Designing an antibody Fv against an AbiEii/AbiGii toxin family nucleotidyl transferase

Target, a nucleotidyl transferase AbiEii/AbiGii toxin family protein from the Terrabacteria group (possibly one domain of it): ECLVGVPAAVAVPCMTIPWQIAQKLHAVTAVLEEPKVNDRAHDLVDLQLLEGLLLDADLMPTRSACIAIFEARAQHPWPPRVATLPHWPLIYAGALEGLDHLELARTVDAAAQAVQRFVARIDRATKR

Starting Fv, with each chain numbered sequentially: VH: EVQLVQSGAEVKKPGESLKISCKGSGYLSTYDEIGWVRQMPGEGLEWLGIILLYKSLTKYSPSFQGQVTISVDKSINTAYLHWSSLKASDTAMYFCARYGSKRYSDGLYTNFFDPWGQGTLVTVSS VL: EIQMTQSPSTLSASVGDRVTITCRASQSIDNYLAWYQQKPGKAPKLLIYKASNLHSGVPSRFSASGSGTEFTLTISGLQPDDFATYYCQQSYSVVIAFGQGTKVEIK

A model of the two together, with the target as the first chain:
């Protein structure tokens, strides 16, 4: 949740849902240079939950946030390919702990496919 | 090519500790996982747990949680299965196996056990 | 925890026979299933991955199919080398489970 009523004299960082989605999409799709390994499989859980919060909402703010973040970081292009890594099943399963009651993908492959569809929906968003 | 070589057979008494090993020869990748599988005499295969080598991240079978410890020494590509106090019911053949992966689509993987170690027979008797 | 049930437990067959082994999961596991062969005193060997794909070096007389909760392994034209115990294994959950095994023995 973002506090939009913050006085202009006090700059407080605000992380809106569109910006959270954009940052997580960039992080989870990053190809890291060895010896670093992308361990962000938990972002696939978060992205599924965040998509659920948007339902039928206008996705133009989310698309704008994605383009802005991907351009600012300049590491890989929008829209990204949502791929998994071989070690992600164990990490993803850990991220699902305590969430058995929610409608979340139960395998990391299915989660990546769901997030890929979300990326496509964001990219298709039109003005207004 | 990866080969897994396990330590030799063990004969122990109840209450003793034991650590058996599984050494990988050849290149093990950052994302390789080693699993341990038990086979009691005349019985089927039972999964004990798995370890992700580079993070030492483990997952145990609920049936065996707290009964064994899986660990790794990354410097010598060796996984271990450890009992602090053996029971006669621990008598079994123990296999290690790489929980390998194969890409079946762009960025999507499937998992299976290949290769397997040769097995370590553990006998626990009074 | 996902339960894997194989049938039959034991199967008697002759060289040249067509044999079919069934594996049933207690919940849908899509196609996240592997099959292994094990001979006495030996480690298991991978035969099939992802429900239906032959692992490298496995004879073409082996085939497998299924998805969801029902899976089969078929050996067409049983050979002497095929008398062994066969296990299915689900990889849908990180809590891995094997079936109890099916022993194929000479009639």

All structures here are computed models, so every effect on binding is a prediction and not a measurement.

1. With the starting Fv as the reference, what does heavy-chain Y104N do? Predicted affinity falls. In the reference, Tyr104 of CDR-H3 lies against the target's Asp109 and hydrogen-bonds to it. Asparagine can also donate a hydrogen bond, but it is shorter and has no ring, so it may lack the reach and surface to do the same job. The mutant cannot be placed reliably on the target, which leaves this explanation tentative. The reference stays.

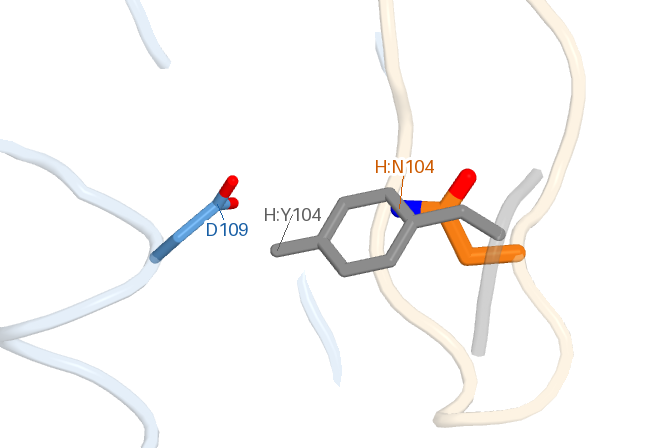
Heavy-chain Y104N beside target Asp109, with the old side chain in gray, the new one in orange and target residues in blue. In every panel, a dashed line is a polar contact in that particular model; the text counts only contacts that most of the models share.

2. How does heavy-chain L108A, also in CDR-H3, fare? Computed binding goes down sharply. Leu108 rests against Asp109 and Gln113, both helical residues of the target. Although these are polar, their carbon atoms offer a surface that a leucine can cover. Alanine keeps only a methyl group, and the model finds no dependable binding arrangement for it. Lost packing is a likely cause, and the substitution is dropped.

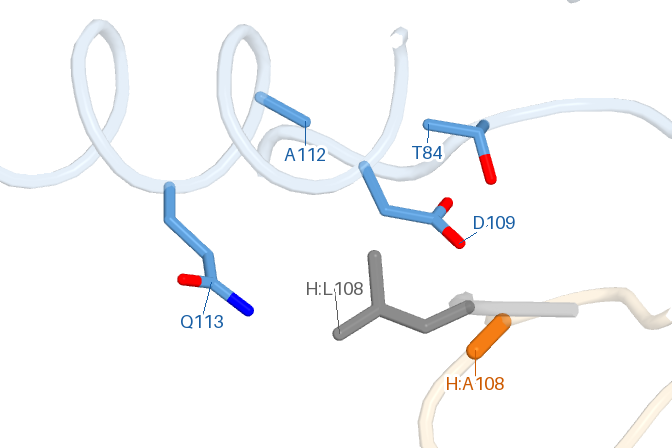
Heavy-chain L108A with target Thr84, Asp109, Ala112 and Gln113.

3. What happens with heavy-chain Y109S? The predicted effect is negative. Tyr109 of CDR-H3 covers Leu85 and Pro86 in a target loop, whereas the small, polar serine reaches only Pro86. Heavy-chain Leu52 and Leu57 pick up contact with target Ile91. However, heavy-chain Tyr104 loses its hydrogen bond to target Asp109, heavy-chain Asp106 loses its salt bridge to target Arg81, and light-chain Tyr32 stops packing against target Thr107. The ring may therefore both cover a nonpolar patch and steady its neighbors. Tyrosine stays.

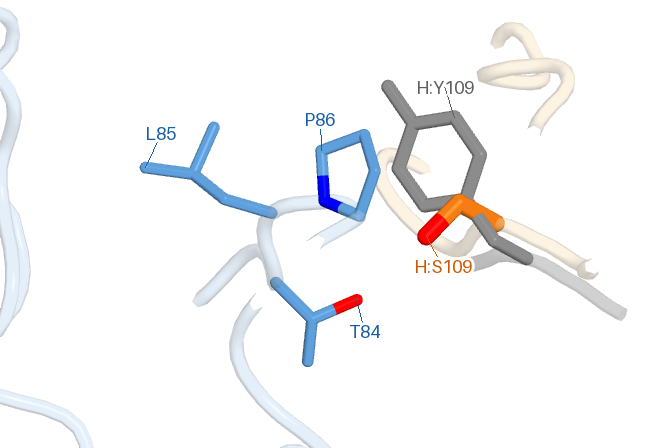
Heavy-chain Y109S with target Thr84, Leu85 and Pro86.

4. What is the effect of light-chain V94R? Predicted affinity is much lower. Val94 of CDR-L3 sits against Pro89, Leu90 and Ala93, a nonpolar patch on a target helix that suits a compact hydrocarbon side chain. Arginine is long and charged, and none of these residues can pair with its charge. That mismatch probably accounts for the result, although the mutant's position on the target is too uncertain to confirm it. The reference is unchanged.

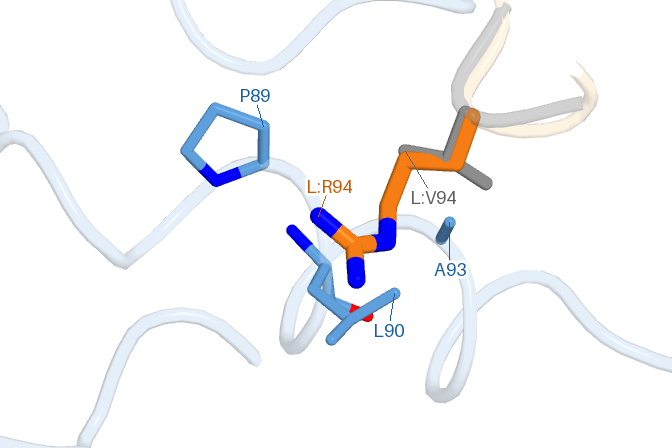
Light-chain V94R, laid onto the reference pose, with target Pro89, Leu90 and Ala93.

5. Returning to CDR-H3, how does heavy-chain L108G compare with the reference? It is expected to hurt. Where leucine lies against target Asp109 and Gln113, glycine makes no lasting contact. Heavy-chain Leu52 and Leu57 gain contact with target Ile91, but the Tyr104 hydrogen bond, the Asp106 salt bridge and the backbone-to-backbone hydrogen bond from heavy-chain Gly107 to target Thr84 all disappear. Together with L108A, this suggests that the bulk of leucine helps seat the loop, so it is kept. The contacts do not explain why glycine costs less than alanine.

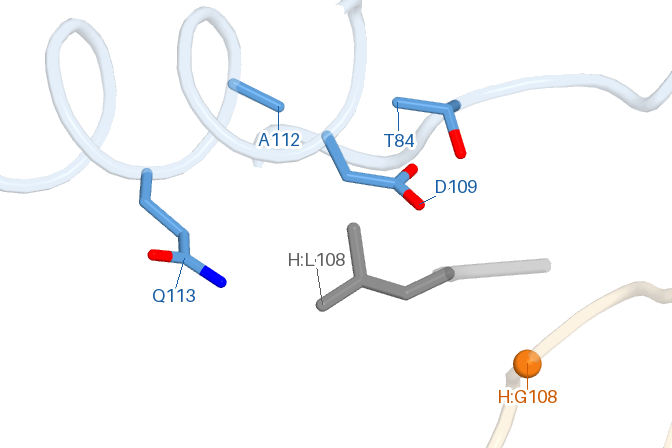
Heavy-chain L108G with target Thr84, Asp109, Ala112 and Gln113.

6. What does heavy-chain L52F do in CDR-H2? Predicted affinity falls steeply. Leu52 packs against His87 on the target helix. Phenylalanine is also hydrophobic and can in principle stack with a histidine, but it is larger and its flat ring is less adaptable. No trustworthy model of the complex emerges, so crowding is only a plausible reading. The substitution is not kept.

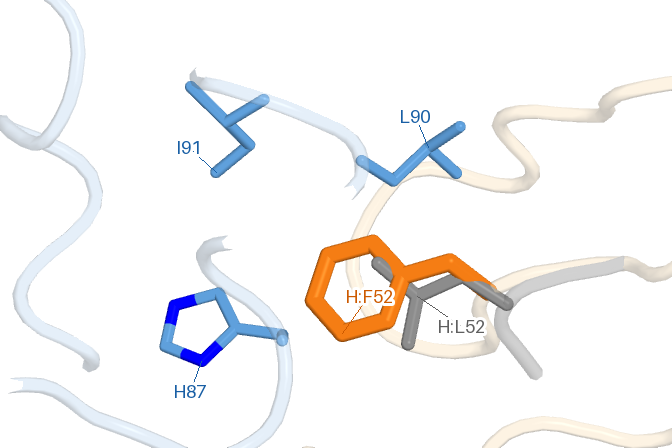
Heavy-chain L52F with target His87, Leu90 and Ile91.

7. And heavy-chain K59T, farther along CDR-H2? The predicted effect is strongly negative. Lys59 touches target Leu90, a reminder that lysine has a long hydrocarbon stem that can pack while its charged tip stays in water. The short, branched threonine probably cannot span that distance. The mutant has no well-defined placement against which to check this idea, and lysine remains.

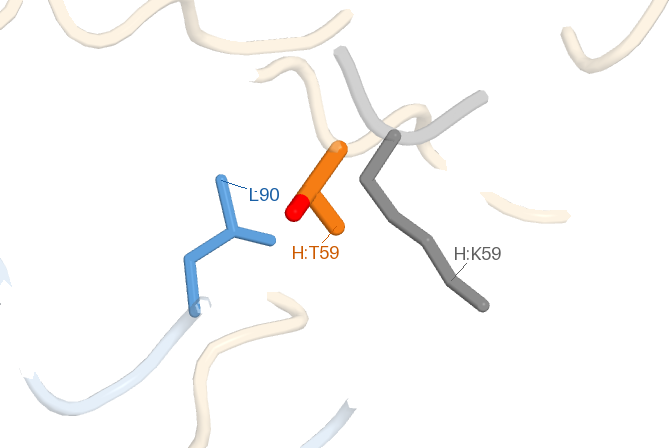
Heavy-chain K59T with target Leu90.

8. How does the Fv respond to heavy-chain Y109H? Computed binding goes down a long way. Histidine keeps a ring at this CDR-H3 position, but a smaller and more polar one than the tyrosine that covers target Leu85 and Pro86. As with serine, poorer coverage of a nonpolar surface may be the problem. The modeled arrangement is unreliable, and the contacts do not say why histidine does worse than serine. The reference stands.

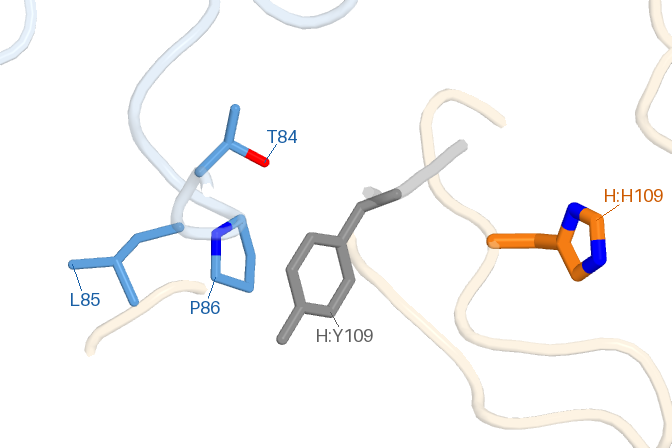
Heavy-chain Y109H, laid onto the reference pose, with target Thr84, Leu85 and Pro86.

9. What follows from heavy-chain N111F in CDR-H3? Predicted affinity rises. Asn111 only grazes target Pro86 and Pro89, while phenylalanine packs against both. Proline rings make good partners for an aromatic face, so filling this space is the likely source of the gain. Elsewhere on the heavy chain, Ile50 now meets target Leu90, and Leu52 and Lys55 meet target Ile91. Tyr31 loses contact with target His87, Tyr104 loses its hydrogen bond to target Asp109, and Gly107 loses its backbone-to-backbone bond with target Thr84, so those contacts appear to be tradable. The N111F mutant becomes the reference.

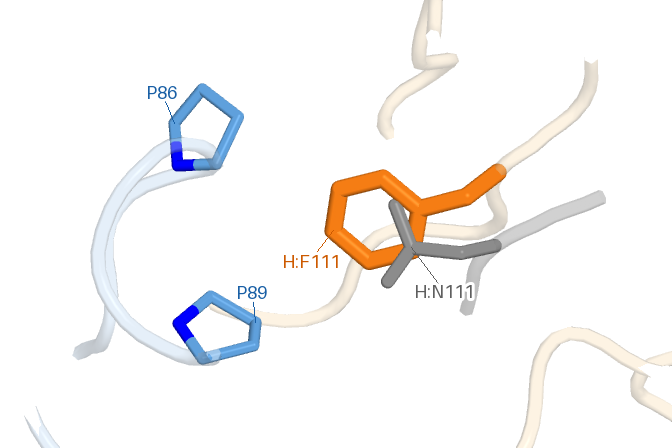
Heavy-chain N111F with target Pro86 and Pro89.

10. On this new reference, what does heavy-chain G107R do? Predicted affinity is lower. Gly107 of CDR-H3 hydrogen-bonds through its backbone to target Thr84. Arginine keeps that bond, packs against target Ala83, and adds hydrogen bonds to Gln116 and the backbone of Val82. Heavy-chain Thr30 also gains contact with target Val37, and Tyr31 with target Pro86 and His87. These added contacts do not explain the decline. The loop may need a backbone shape that glycine adopts more easily, or confining a flexible, charged side chain may cost more than it returns. Glycine stays.

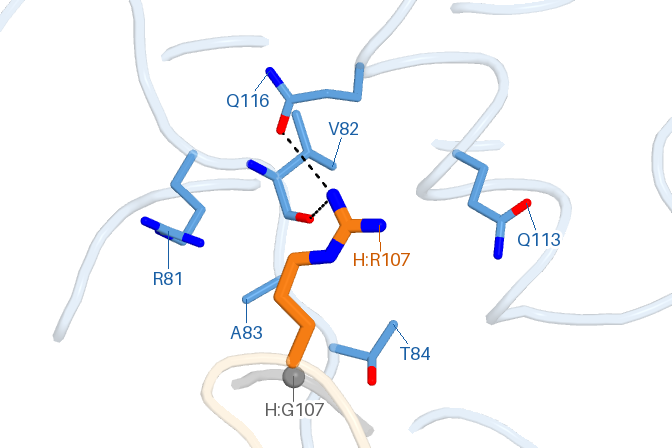
Heavy-chain G107R with target Arg81, Val82, Ala83, Thr84, Gln113 and Gln116.

11. What about light-chain Y92V in CDR-L3? Computed binding goes down. Tyr92 lies against Thr107 in a target loop, and the shorter valine hardly reaches it. No other contact changes stand out, which suggests that the reach and broad face of the ring are what matter here. The substitution is set aside.

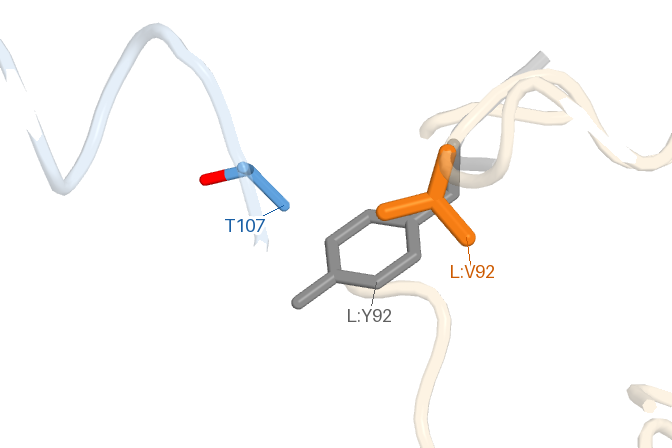
Light-chain Y92V with target Thr107.

12. What is the result of heavy-chain Y54A in CDR-H2? Predicted affinity is essentially unchanged. Tyr54 hydrogen-bonds to Asp39 in a target loop, whereas alanine has no persistent contact with the target. The bond seems to add little overall, perhaps because water can satisfy the aspartate about as well and neighboring heavy-chain Lys55 remains available to pair with it. With no gain, the reference keeps tyrosine.

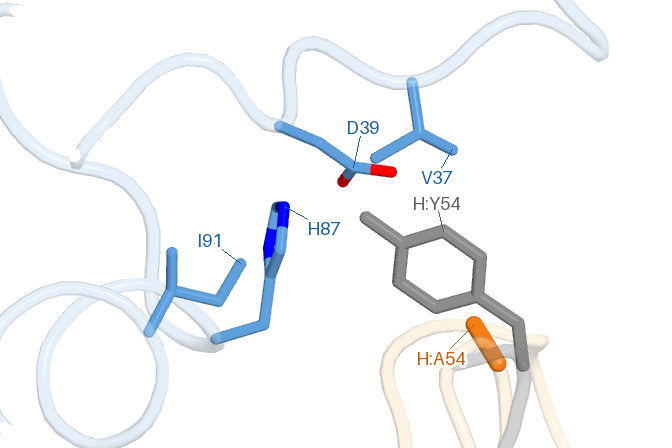
Heavy-chain Y54A with target Val37, Asp39, His87 and Ile91.

13. How does heavy-chain Y54H fare at the same position? The predicted effect is neutral. Histidine preserves the hydrogen bond to target Asp39 and packs against Asp39 and His87, and heavy-chain Lys55 also gains packing with Asp39. Meanwhile CDR-H3 loses the salt bridge from Asp106 to target Arg81 and the hydrogen bond from Gly107 to target Thr84. These changes may cancel, but since alanine does about as well, the simplest inference is that this position is tolerant. The reference is retained.

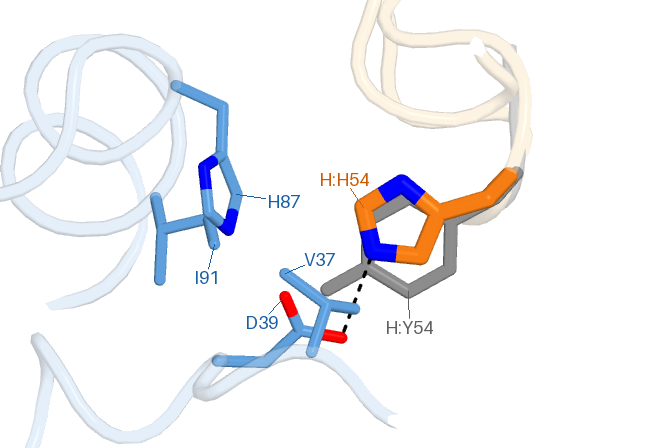
Heavy-chain Y54H with target Val37, Asp39, His87 and Ile91.

14. What does heavy-chain Y109P do to the complex? It is expected to hurt badly. Proline removes the aromatic ring that covers target Leu85 and Pro86, and it also restricts the backbone of CDR-H3 and eliminates an amide hydrogen. Either change could matter, and the model cannot settle on a credible complex. Serine, histidine and proline all lack the broad face of tyrosine, which again stays.

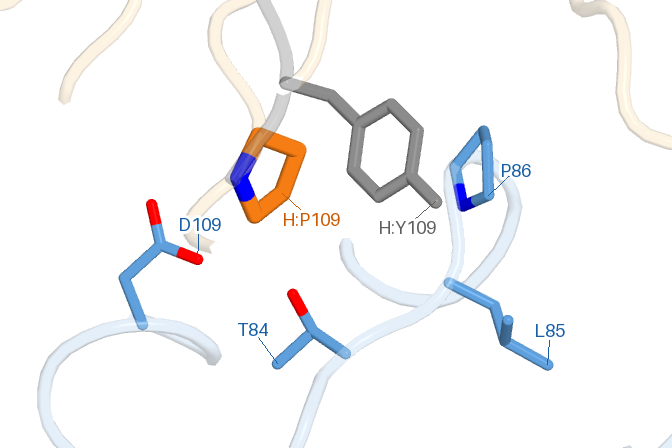
Heavy-chain Y109P with target Thr84, Leu85, Pro86 and Asp109.

15. How does heavy-chain E33Y in CDR-H1 turn out? Computed binding goes up. Glu33 only brushes target Pro86, His87 and Leu90. Tyrosine hydrogen-bonds to the backbone of Pro86 and packs against Leu90, so it plausibly suits a largely nonpolar site with a free backbone carbonyl better than a carboxylate does. On the heavy chain, Tyr31 regains target His87, Tyr54 packs against target Asp39, and Gly107 recovers its backbone-to-backbone bond with target Thr84. The contacts of Ile50 with target Leu90, and of Leu52 and Lys55 with target Ile91, are lost. This mutant becomes the reference.

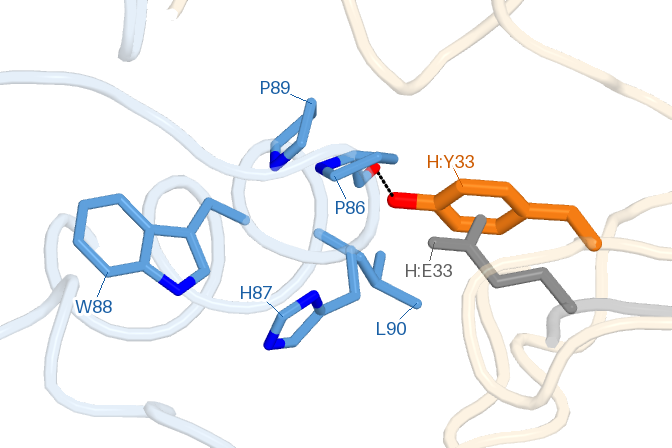
Heavy-chain E33Y with target Pro86, His87, Trp88, Pro89 and Leu90.

The best design overall is the starting Fv with heavy-chain E33Y+N111F. Its predicted affinity is much higher than at the start, and its interface is modeled with confidence.

Final Fv: VH: EVQLVQSGAEVKKPGESLKISCKGSGYLSTYDYIGWVRQMPGEGLEWLGIILLYKSLTKYSPSFQGQVTISVDKSINTAYLHWSSLKASDTAMYFCARYGSKRYSDGLYTFFFDPWGQGTLVTVSS VL: EIQMTQSPSTLSASVGDRVTITCRASQSIDNYLAWYQQKPGKAPKLLIYKASNLHSGVPSRFSASGSGTEFTLTISGLQPDDFATYYCQQSYSVVIAFGQGTKVEIK

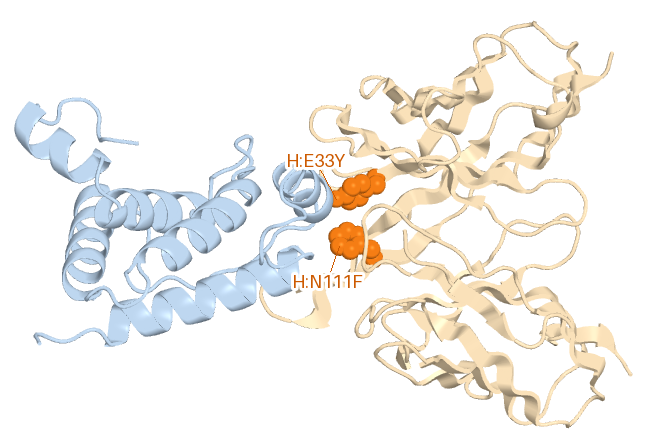
The whole final complex, with the target in pale blue, the Fv in pale orange and the side chains that differ from the start as orange spheres.

What does this target want from a binder? Above all, the predictions favor well-fitted, largely nonpolar coverage of the target stretch from Leu85 to Ala93. On the heavy chain, that means Tyr109 over target Leu85 and Pro86, Phe111 against Pro86 and Pro89, and Tyr33 packing against Leu90 while bonding to the Pro86 backbone. Both gains come from placing an aromatic ring where a polar side chain makes only glancing contact. Around these, the predictions favor heavy-chain Leu52 at target His87, the long heavy-chain Lys59 at target Leu90, and the compact light-chain Val94 on target Pro89, Leu90 and Ala93.

Beyond that stretch, they favor heavy-chain Gly107 beside target Thr84, heavy-chain Leu108 against target Asp109, and light-chain Tyr92 against target Thr107. Heavy-chain Tyr104 is preferred to asparagine in the starting Fv, although its hydrogen bond is absent from the final model. That model retains salt bridges from heavy-chain Lys55 to target Asp39 and from heavy-chain Asp106 to target Arg81, but neither residue is substituted, so their value is untested. Heavy-chain position 54 accepts alanine or histidine with little predicted change.

The predictions argue against shrinking the side chains at heavy-chain 59, 104, 108 and 109 or light-chain 92, enlarging heavy-chain Leu52 to phenylalanine, and placing arginine at light-chain 94 or heavy-chain 107. Extra contacts alone do not ensure higher predicted affinity, and the side chains that fare best match the shape and chemistry of the surface they meet.